# Shaping a nanobody against Major surface protein 3

The starting design is a 118-residue nanobody that sits against a helical surface of Major surface protein 3 from Burkholderiaceae, using its three complementarity-determining loops (CDRs) and part of its framework.

Target sequence: MSQQPTPDEGRQSQLEQMEAAVGHLQDSVRSQSIAAGAAKGLAFSLVETLGALIGDPDLPEHARSGYEALRDKVNELMAAPERP

Starting nanobody: EVQLVESGGRLVRTGGSLRLSCAASGSTSGINVMGWFRQAPGKEREVVALIALASGSTWHADFVKGRFTISRDNAKNTVYLQMNSLKPEDTAVYYCAAFDLGGFSDYWGQGTQVTVSS

Computed backbone of the complex, before any changes:
């Protein structure tokens, strides 16, 4: 008997993917393992993608809250001063 | 797989203009941002300009503001960098980049050399 993911499992996986991307970026910036310019490119991509997701009027509240929290984290990264 | 091919780099005089092109091919459906970076000898690679493909929003580094403009051809998977009022300090290899957020992936071209002579 095979199991197939439900639509809710697909939606949960998307949120987890965004969480992983934000976490990976945070870790890369903190460890200085990514150049500041490349970090800005990925941060720009995250903010644009999260904004589009948050703008969906049919988005469930728990997903919206998760995406908004992630966008706040990325905005904090972009507001941090560049390394001297 | 995504392949990026830059073109248009050449020798130009100070004050001149140049237009760089970057054609994207392959599995491009996941790409949501493209941009231009540059690297001069002995220096770190730095971001020049970025464009969000869905919204059309752009970002330009302060050192090129007012002189360089990123744009996209809606009919093709191509981005451009219009470079005006070129200075010797703009001499570098210019790289096109594309960012696939879902896979946390970045793709880079092989670069095109821009040389600005006095």
């Amino acid at each position: 008997m095979s199991q197939q993911p439900t639509p809710d499992e697909g939606r949960q996986s998307q949120l987890e993917q965004m969480e992983a991307a934000v976490g990976h970026l945070q870790d890369s910036v903190r460890s200085q393992s990514i150049a500041a310019g490349a970090a800005k490119g990925l941060a720009f991509s995250l903010v644009e993608t999260l904004g589009a997701l948050i703008g969906d009027p049919d988005l469930p509240e728990h997903a919206r809250s998760g995406y908004e929290a992630l966008r706040d984290k990325v905005n904090e990264l972009m507001a941090a001063p560049e390394r001297p | 797989e995504v392949q990026l091919v830059e073109s248009g780099g050449r020798l130009v005089r100070t004050g001149g203009s140049l237009r760089l092109s970057c054609a994207a091919s392959g599995s491009t459906s996941g790409i949501n941002v493209m941009g231009w970076f540059r690297q001069a000898p002995g220096k770190e690679r730095e971001v020049v300009a970025l464009i969000a493909l869905a919204s059309g929003s752009t970002w330009h580094a302060d050192f090129v503001k007012g002189r360089f403009t990123i744009s996209r051809d809606n009919a093709k998977n191509t981005v451009y960098l219009q470079m005006n009022s070129l200075k010797p300090e703009d001499t570098a290899v210019y790289y096109c980049a594309a960012f696939d957020l879902g896979g946390f992936s970045d793709y880079w071209g092989q670069g095109t050399q821009v040389t600005v002579s006095s």

All structures and outcomes here are computed, not measured, so real binding may differ. Numbering is sequential along each chain and follows no antibody scheme.

In CDR1, Asn32 hydrogen-bonds to target Ser45, while Val33 touches target Phe44 and Ser45. CDR2 rests Leu50 and Trp59 against target Phe44, and Ala52 and Ser55 against target Glu48. In CDR3, Phe99 covers target Gly41 and Leu42, Leu101 meets target Ser45, Leu46 and Thr49, and Phe104 reaches target His24, Leu25 and Leu42.

Each variant is built from and compared with the incumbent, the best design so far.

## Threonine in place of Ser55

What does an extra methyl group do in CDR2?

Prediction: The variant scores above the starting design and becomes the incumbent. Threonine keeps serine's hydrogen bond to target Glu48, and binder Ser57 now bonds there too, although Leu101 loses target Thr49. The branched side chain may steady the loop.

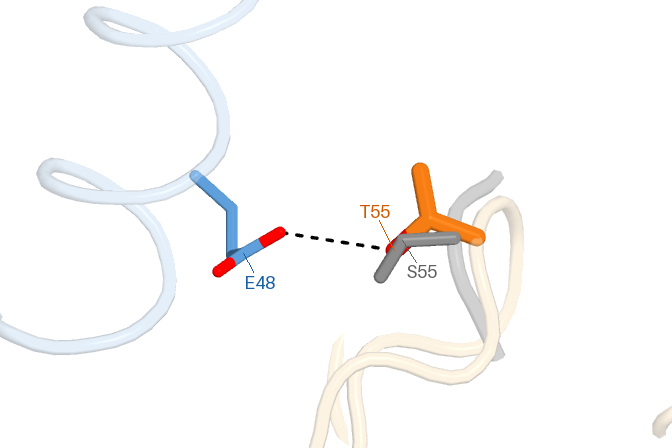
Threonine (orange) in place of Ser55 (gray), with target Glu48 (blue). Throughout, dashed lines are the polar contacts of just the one model drawn; the description keeps to bonds found in a majority of the models.

## Tyrosine in place of Phe99, phenylalanine in place of Leu101

How does CDR3 fare with two larger side chains?

Prediction: The pair is predicted to impair binding. Position 99 keeps target Gly41 but loses Ala38 and Leu42, while position 101 trades target Ser45 and Leu46 for Gln14, Met18 and Thr49. The nanobody shifts, and its Phe104 leaves target His24 and Leu25. Neither substitution can be blamed alone.

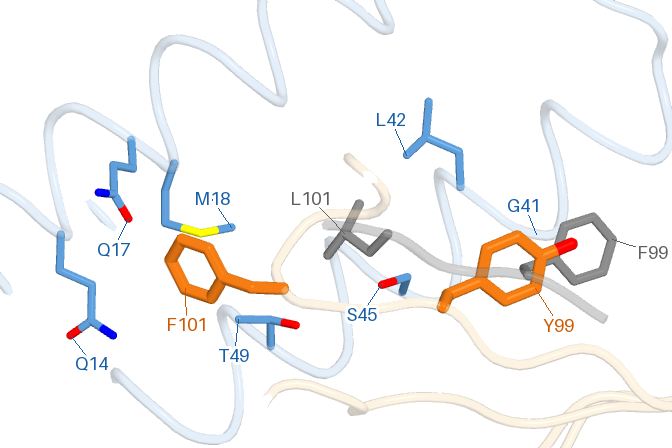
Tyrosine in place of Phe99 and phenylalanine in place of Leu101, with target Gln14, Met18, Gly41, Leu42 and Thr49.

## Histidine in place of Ala52

Does a polar ring suit this CDR2 position?

Prediction: It scores below the incumbent. Histidine retains alanine's contact with target Glu48 and adds a hydrogen bond to target Thr49, so the contacts do not explain the loss.

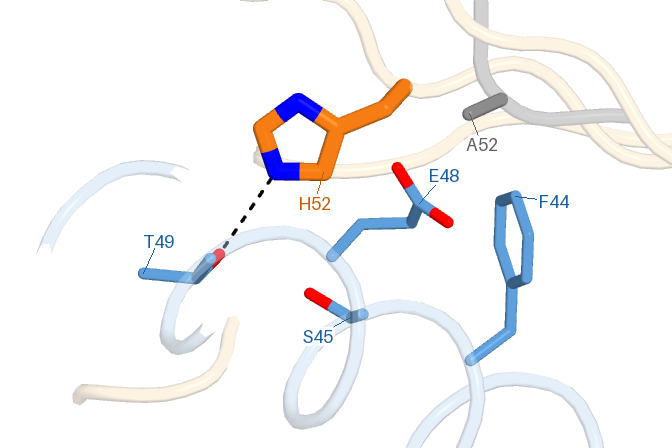
Histidine in place of Ala52, with target Phe44, Ser45, Glu48 and Thr49.

## Asparagine in place of Ala52, isoleucine in place of Leu53

What happens when these CDR2 neighbours change together?

Prediction: They are predicted to destabilize the complex. Previously Ala52 touches target Glu48 and Leu53 has no consistent partner. The variant cannot be placed reliably on the target, leaving the cause unclear.

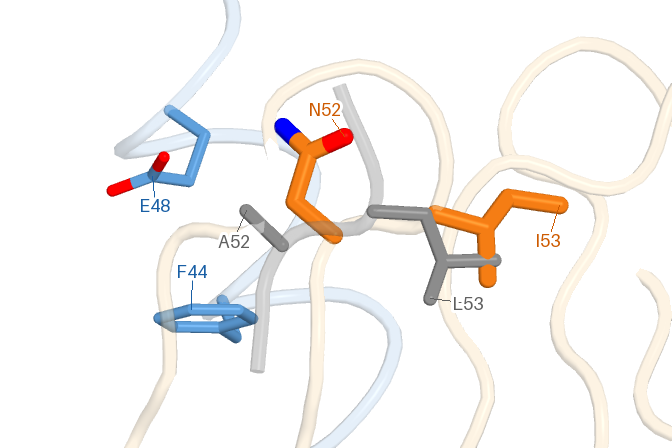
Asparagine in place of Ala52 and isoleucine in place of Leu53, with target Phe44 and Glu48.

## Threonine in place of Trp59, tyrosine in place of Phe99

What if CDR2 and CDR3 each acquire a hydroxyl group?

Prediction: The result is a predicted loss. In the incumbent, Trp59 lies against target Phe44 and Met78, and Phe99 against target Ala38, Gly41 and Leu42. Removing the broad indole or making the phenyl ring more polar could disturb this packing, but the variant's placement is too uncertain to tell.

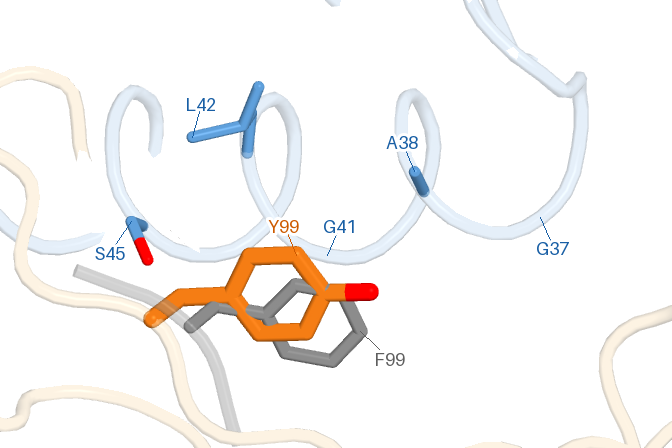
Tyrosine in place of Phe99, with target Ala38, Gly41 and Leu42.

## Serine in place of Val33

How does a small polar residue compare with a hydrophobic one in CDR1?

Prediction: A large predicted gain makes this the incumbent. Serine preserves the contact with target Phe44 and hydrogen-bonds to target Ser45, which valine only touches. Binder Ala52 also gains target Phe44, and Leu101 gains target Leu42. Pairing the two hydroxyls plausibly lets the surfaces settle closer.

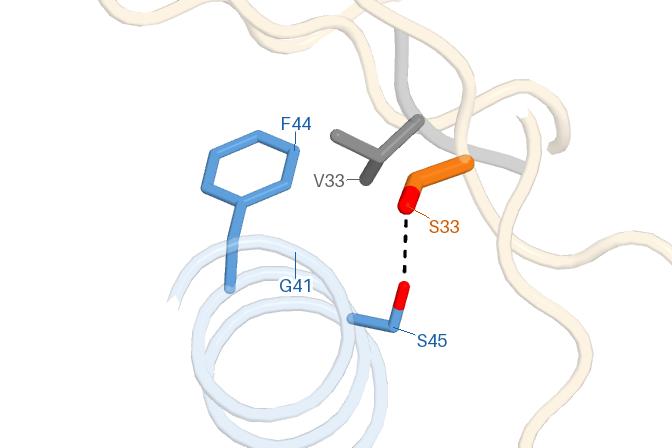
Serine in place of Val33, with target Gly41, Phe44 and Ser45.

## Glutamine in place of Leu101

Does an amide suit this CDR3 position?

Prediction: The variant scores far below the incumbent. Leucine's packing against target Leu42, Ser45 and Leu46 gives way to a backbone hydrogen bond with target Thr49. Binder Asn32 gains hydrogen bonds, but Ser33 and Ser57 lose theirs. The target's leucines probably need a nonpolar partner.

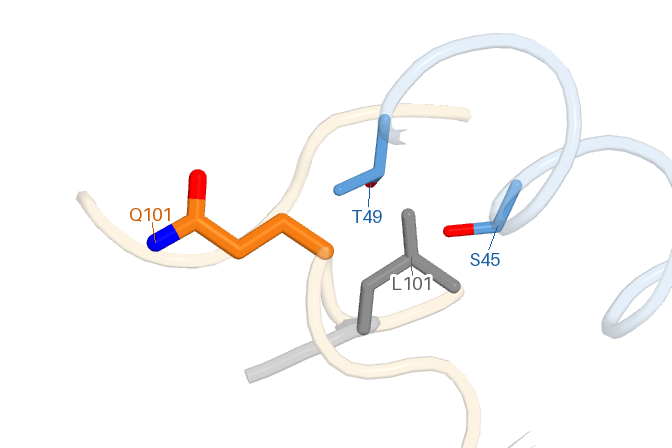
Glutamine in place of Leu101, with target Ser45 and Thr49 and the old binder overlaid on the new pose.

## Isoleucine in place of Phe99

How does a branched chain compare with a ring in CDR3?

Prediction: It is predicted to impair binding. Isoleucine keeps target Gly41 but exchanges Leu42 for Ser45, and binder Leu101 and Phe104 also lose packing. Glycine leaves the target's helix backbone exposed, which may suit a flat ring better.

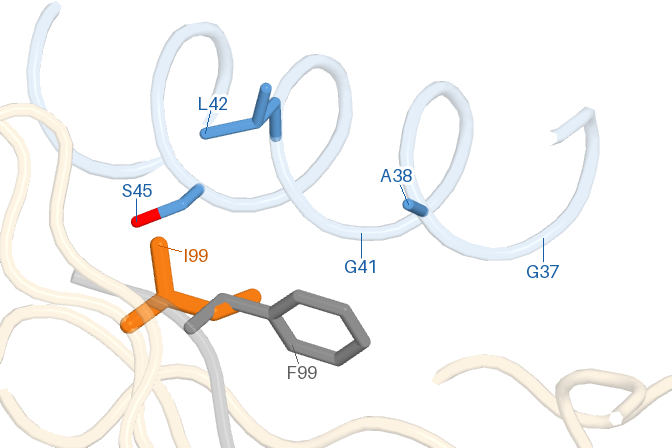
Isoleucine in place of Phe99, with target Gly41, Leu42 and Ser45.

## Arginine in place of Ser57

What does a positive charge bring to CDR2?

Prediction: The variant scores about level with the incumbent, so serine stays. Arginine replaces the hydrogen bond to target Glu48 with packing and a salt bridge. The cost of ordering and desolvating its long side chain may cancel the benefit.

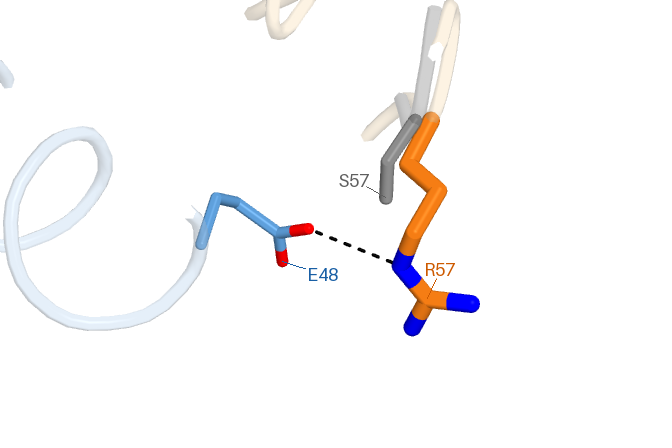
Arginine in place of Ser57, with target Glu48.

## Asparagine in place of Asp106

What follows from removing a negative charge in CDR3?

Prediction: The substitution is predicted to destabilize the complex. Both side chains touch target Ala38, so the contacts offer no explanation.

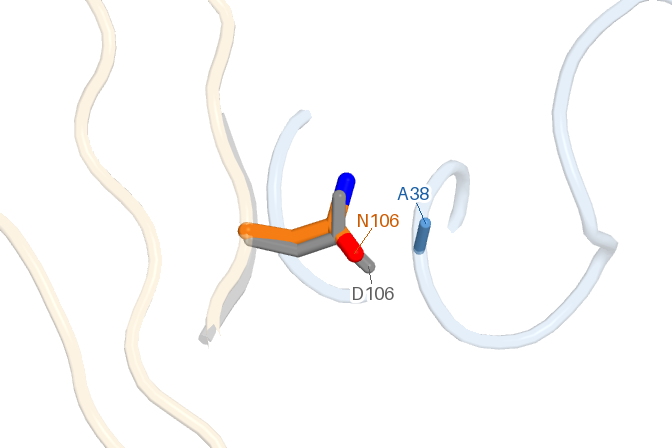
Asparagine in place of Asp106, with target Ala38.

## Isoleucine in place of Leu101, serine in place of Gly103

How do these two CDR3 substitutions fare together?

Prediction: They are predicted to improve binding, and both enter the incumbent. Position 101 keeps target Ser45 and Leu46, gives up Leu42 and adds Met18 and Thr49. Position 103 has no lasting target contact before or after. Either the new packing or a less flexible loop could be responsible.

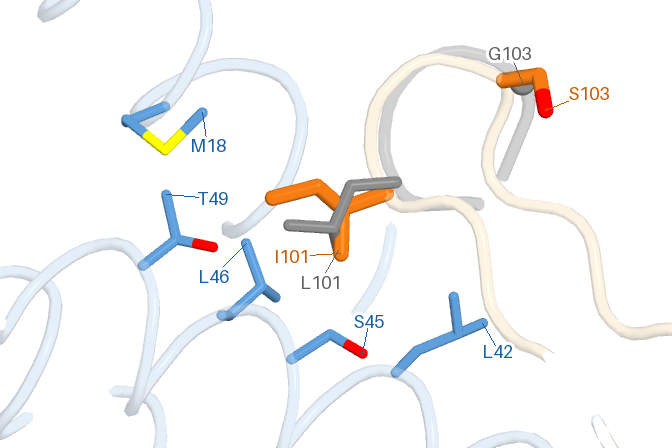
Isoleucine in place of Leu101 and serine in place of Gly103, with target Met18, Ser45, Leu46 and Thr49.

## Threonine in place of Ile101

What if this side chain stays branched but becomes smaller and polar?

Prediction: It scores below the incumbent. Threonine still meets target Ser45 and Leu46 but no longer reaches Met18 or Thr49, suggesting that nonpolar reach matters here.

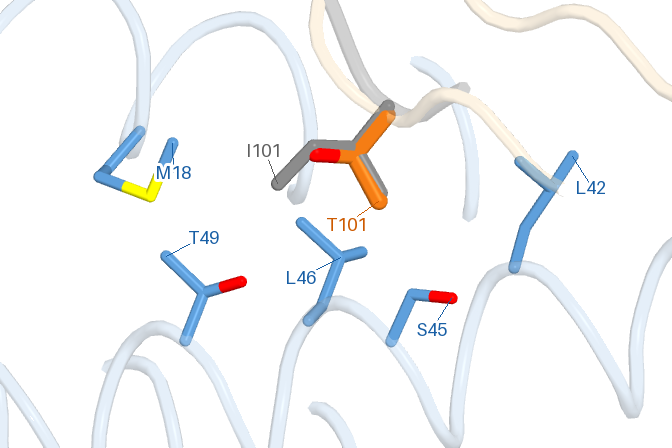
Threonine in place of Ile101, with target Met18, Ser45, Leu46 and Thr49.

## Glycine in place of Ala52

What does removing this CDR2 methyl group do?

Prediction: It brings a predicted loss. Alanine rests against target Phe44 and Glu48, whereas glycine only grazes Phe44. A hydrogen bond gained between binder Thr55 and target Glu48 apparently cannot offset the lost packing or added flexibility.

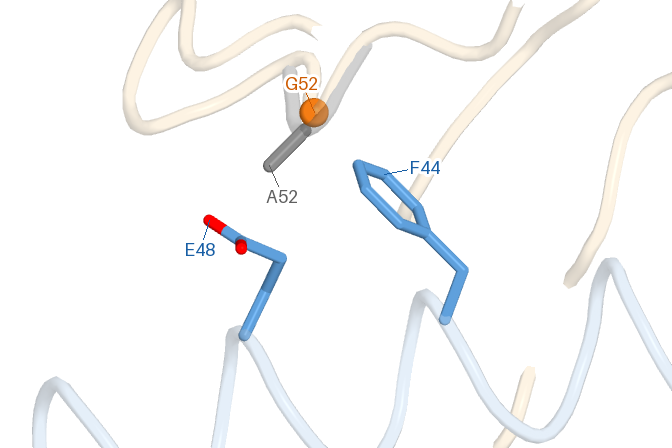
Glycine in place of Ala52, with target Phe44 and Glu48.

## Leucine in place of Asp106

Does a hydrophobic residue suit this end of CDR3?

Prediction: It is predicted to impair binding. The contact with target Ala38 persists and binder Val47 and Leu50 gain packing, but Phe104 loses target Ile34. Since asparagine also scores below aspartate, the charge may matter.

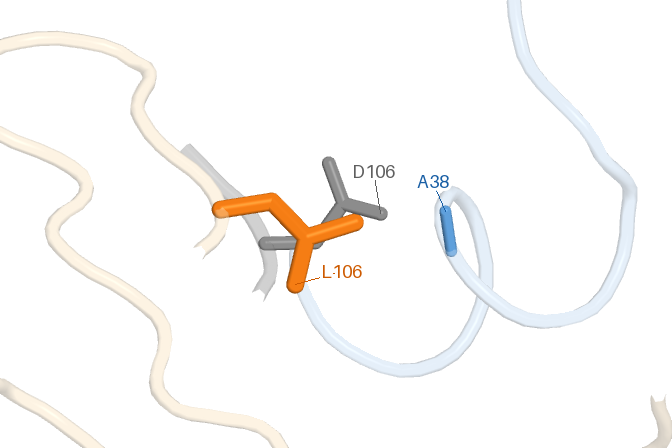
Leucine in place of Asp106, with target Ala38.

## Proline in place of Asp100

How does CDR3 respond to a more constrained backbone?

Prediction: Proline is predicted to destabilize the complex greatly. Aspartate only brushes target Leu42 and proline has no consistent contact, yet binder Phe104 loses target Leu25, Ser28 and Ile34. Despite contacts gained in the other loops, proline probably bends CDR3 out of its fitting shape.

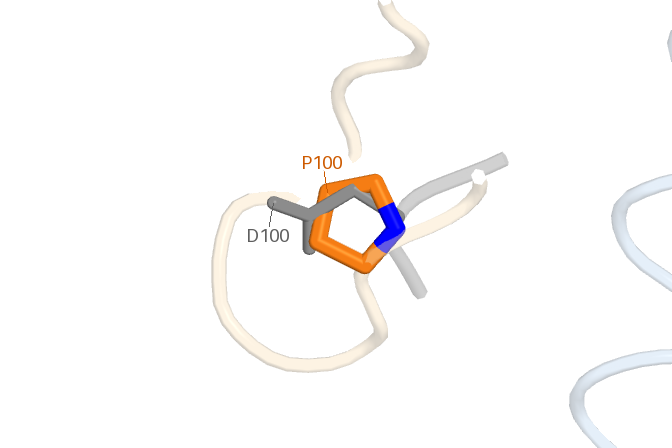
Proline in place of Asp100, with no target residue near enough to draw.

## Leucine in place of Phe104

What does a smaller hydrophobic residue do here in CDR3?

Prediction: The variant scores below the incumbent. Leucine retains target His24 and Leu42 but loses Leu25, Ser28 and Ile34. The ring's breadth seems necessary to span this patch.

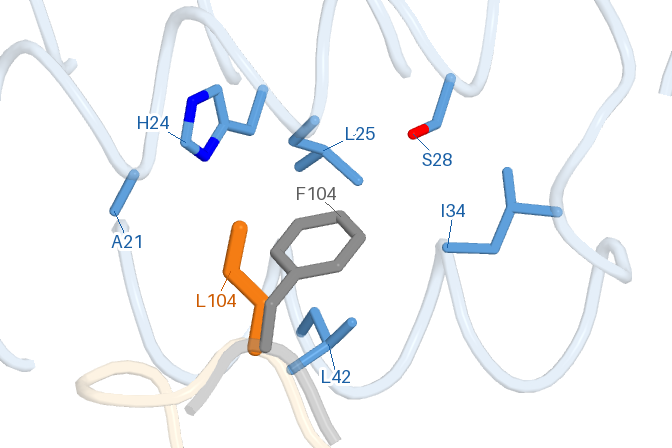
Leucine in place of Phe104, with target His24, Leu25, Ser28, Ile34 and Leu42.

## What this target wants from a binder

The best design carries serine in place of Val33, threonine in place of Ser55, isoleucine in place of Leu101 and serine in place of Gly103. It scores far above the start, and its interface is modelled with confidence.

Final nanobody: EVQLVESGGRLVRTGGSLRLSCAASGSTSGINSMGWFRQAPGKEREVVALIALATGSTWHADFVKGRFTISRDNAKNTVYLQMNSLKPEDTAVYYCAAFDIGSFSDYWGQGTQVTVSS

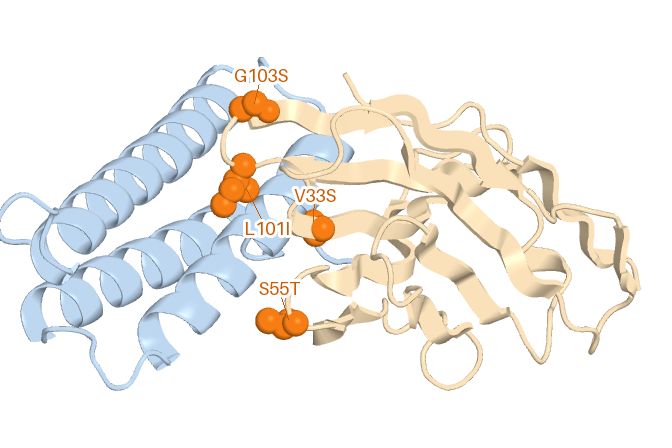
The final complex, with the target pale blue, the binder pale orange and the side chains that differ from the start as orange spheres.

The predictions favor a hydrophobic CDR3 face: Phe99 over target Ala38, Gly41 and Leu42; an aliphatic residue such as Ile101 against target Met18, Ser45, Leu46 and Thr49; and Phe104 spanning target His24, Leu25, Ser28, Ile34 and Leu42. Binder Leu50, Ala52 and Trp59 gather around target Phe44, while framework Phe37 and Trp108 cover target Gly37.

They also favor small hydroxyl residues near the target's polar groups, above all Ser33 for target Ser45. Ser57 bonds to target Glu48, perhaps supported by Thr55, and arginine does about as well as that serine.

The predictions argue most strongly against proline at binder position 100 and glutamine at 101. They also disfavor threonine at 101, aliphatic replacements for Phe99 or Phe104, histidine or glycine in place of Ala52, and asparagine or leucine in place of Asp106.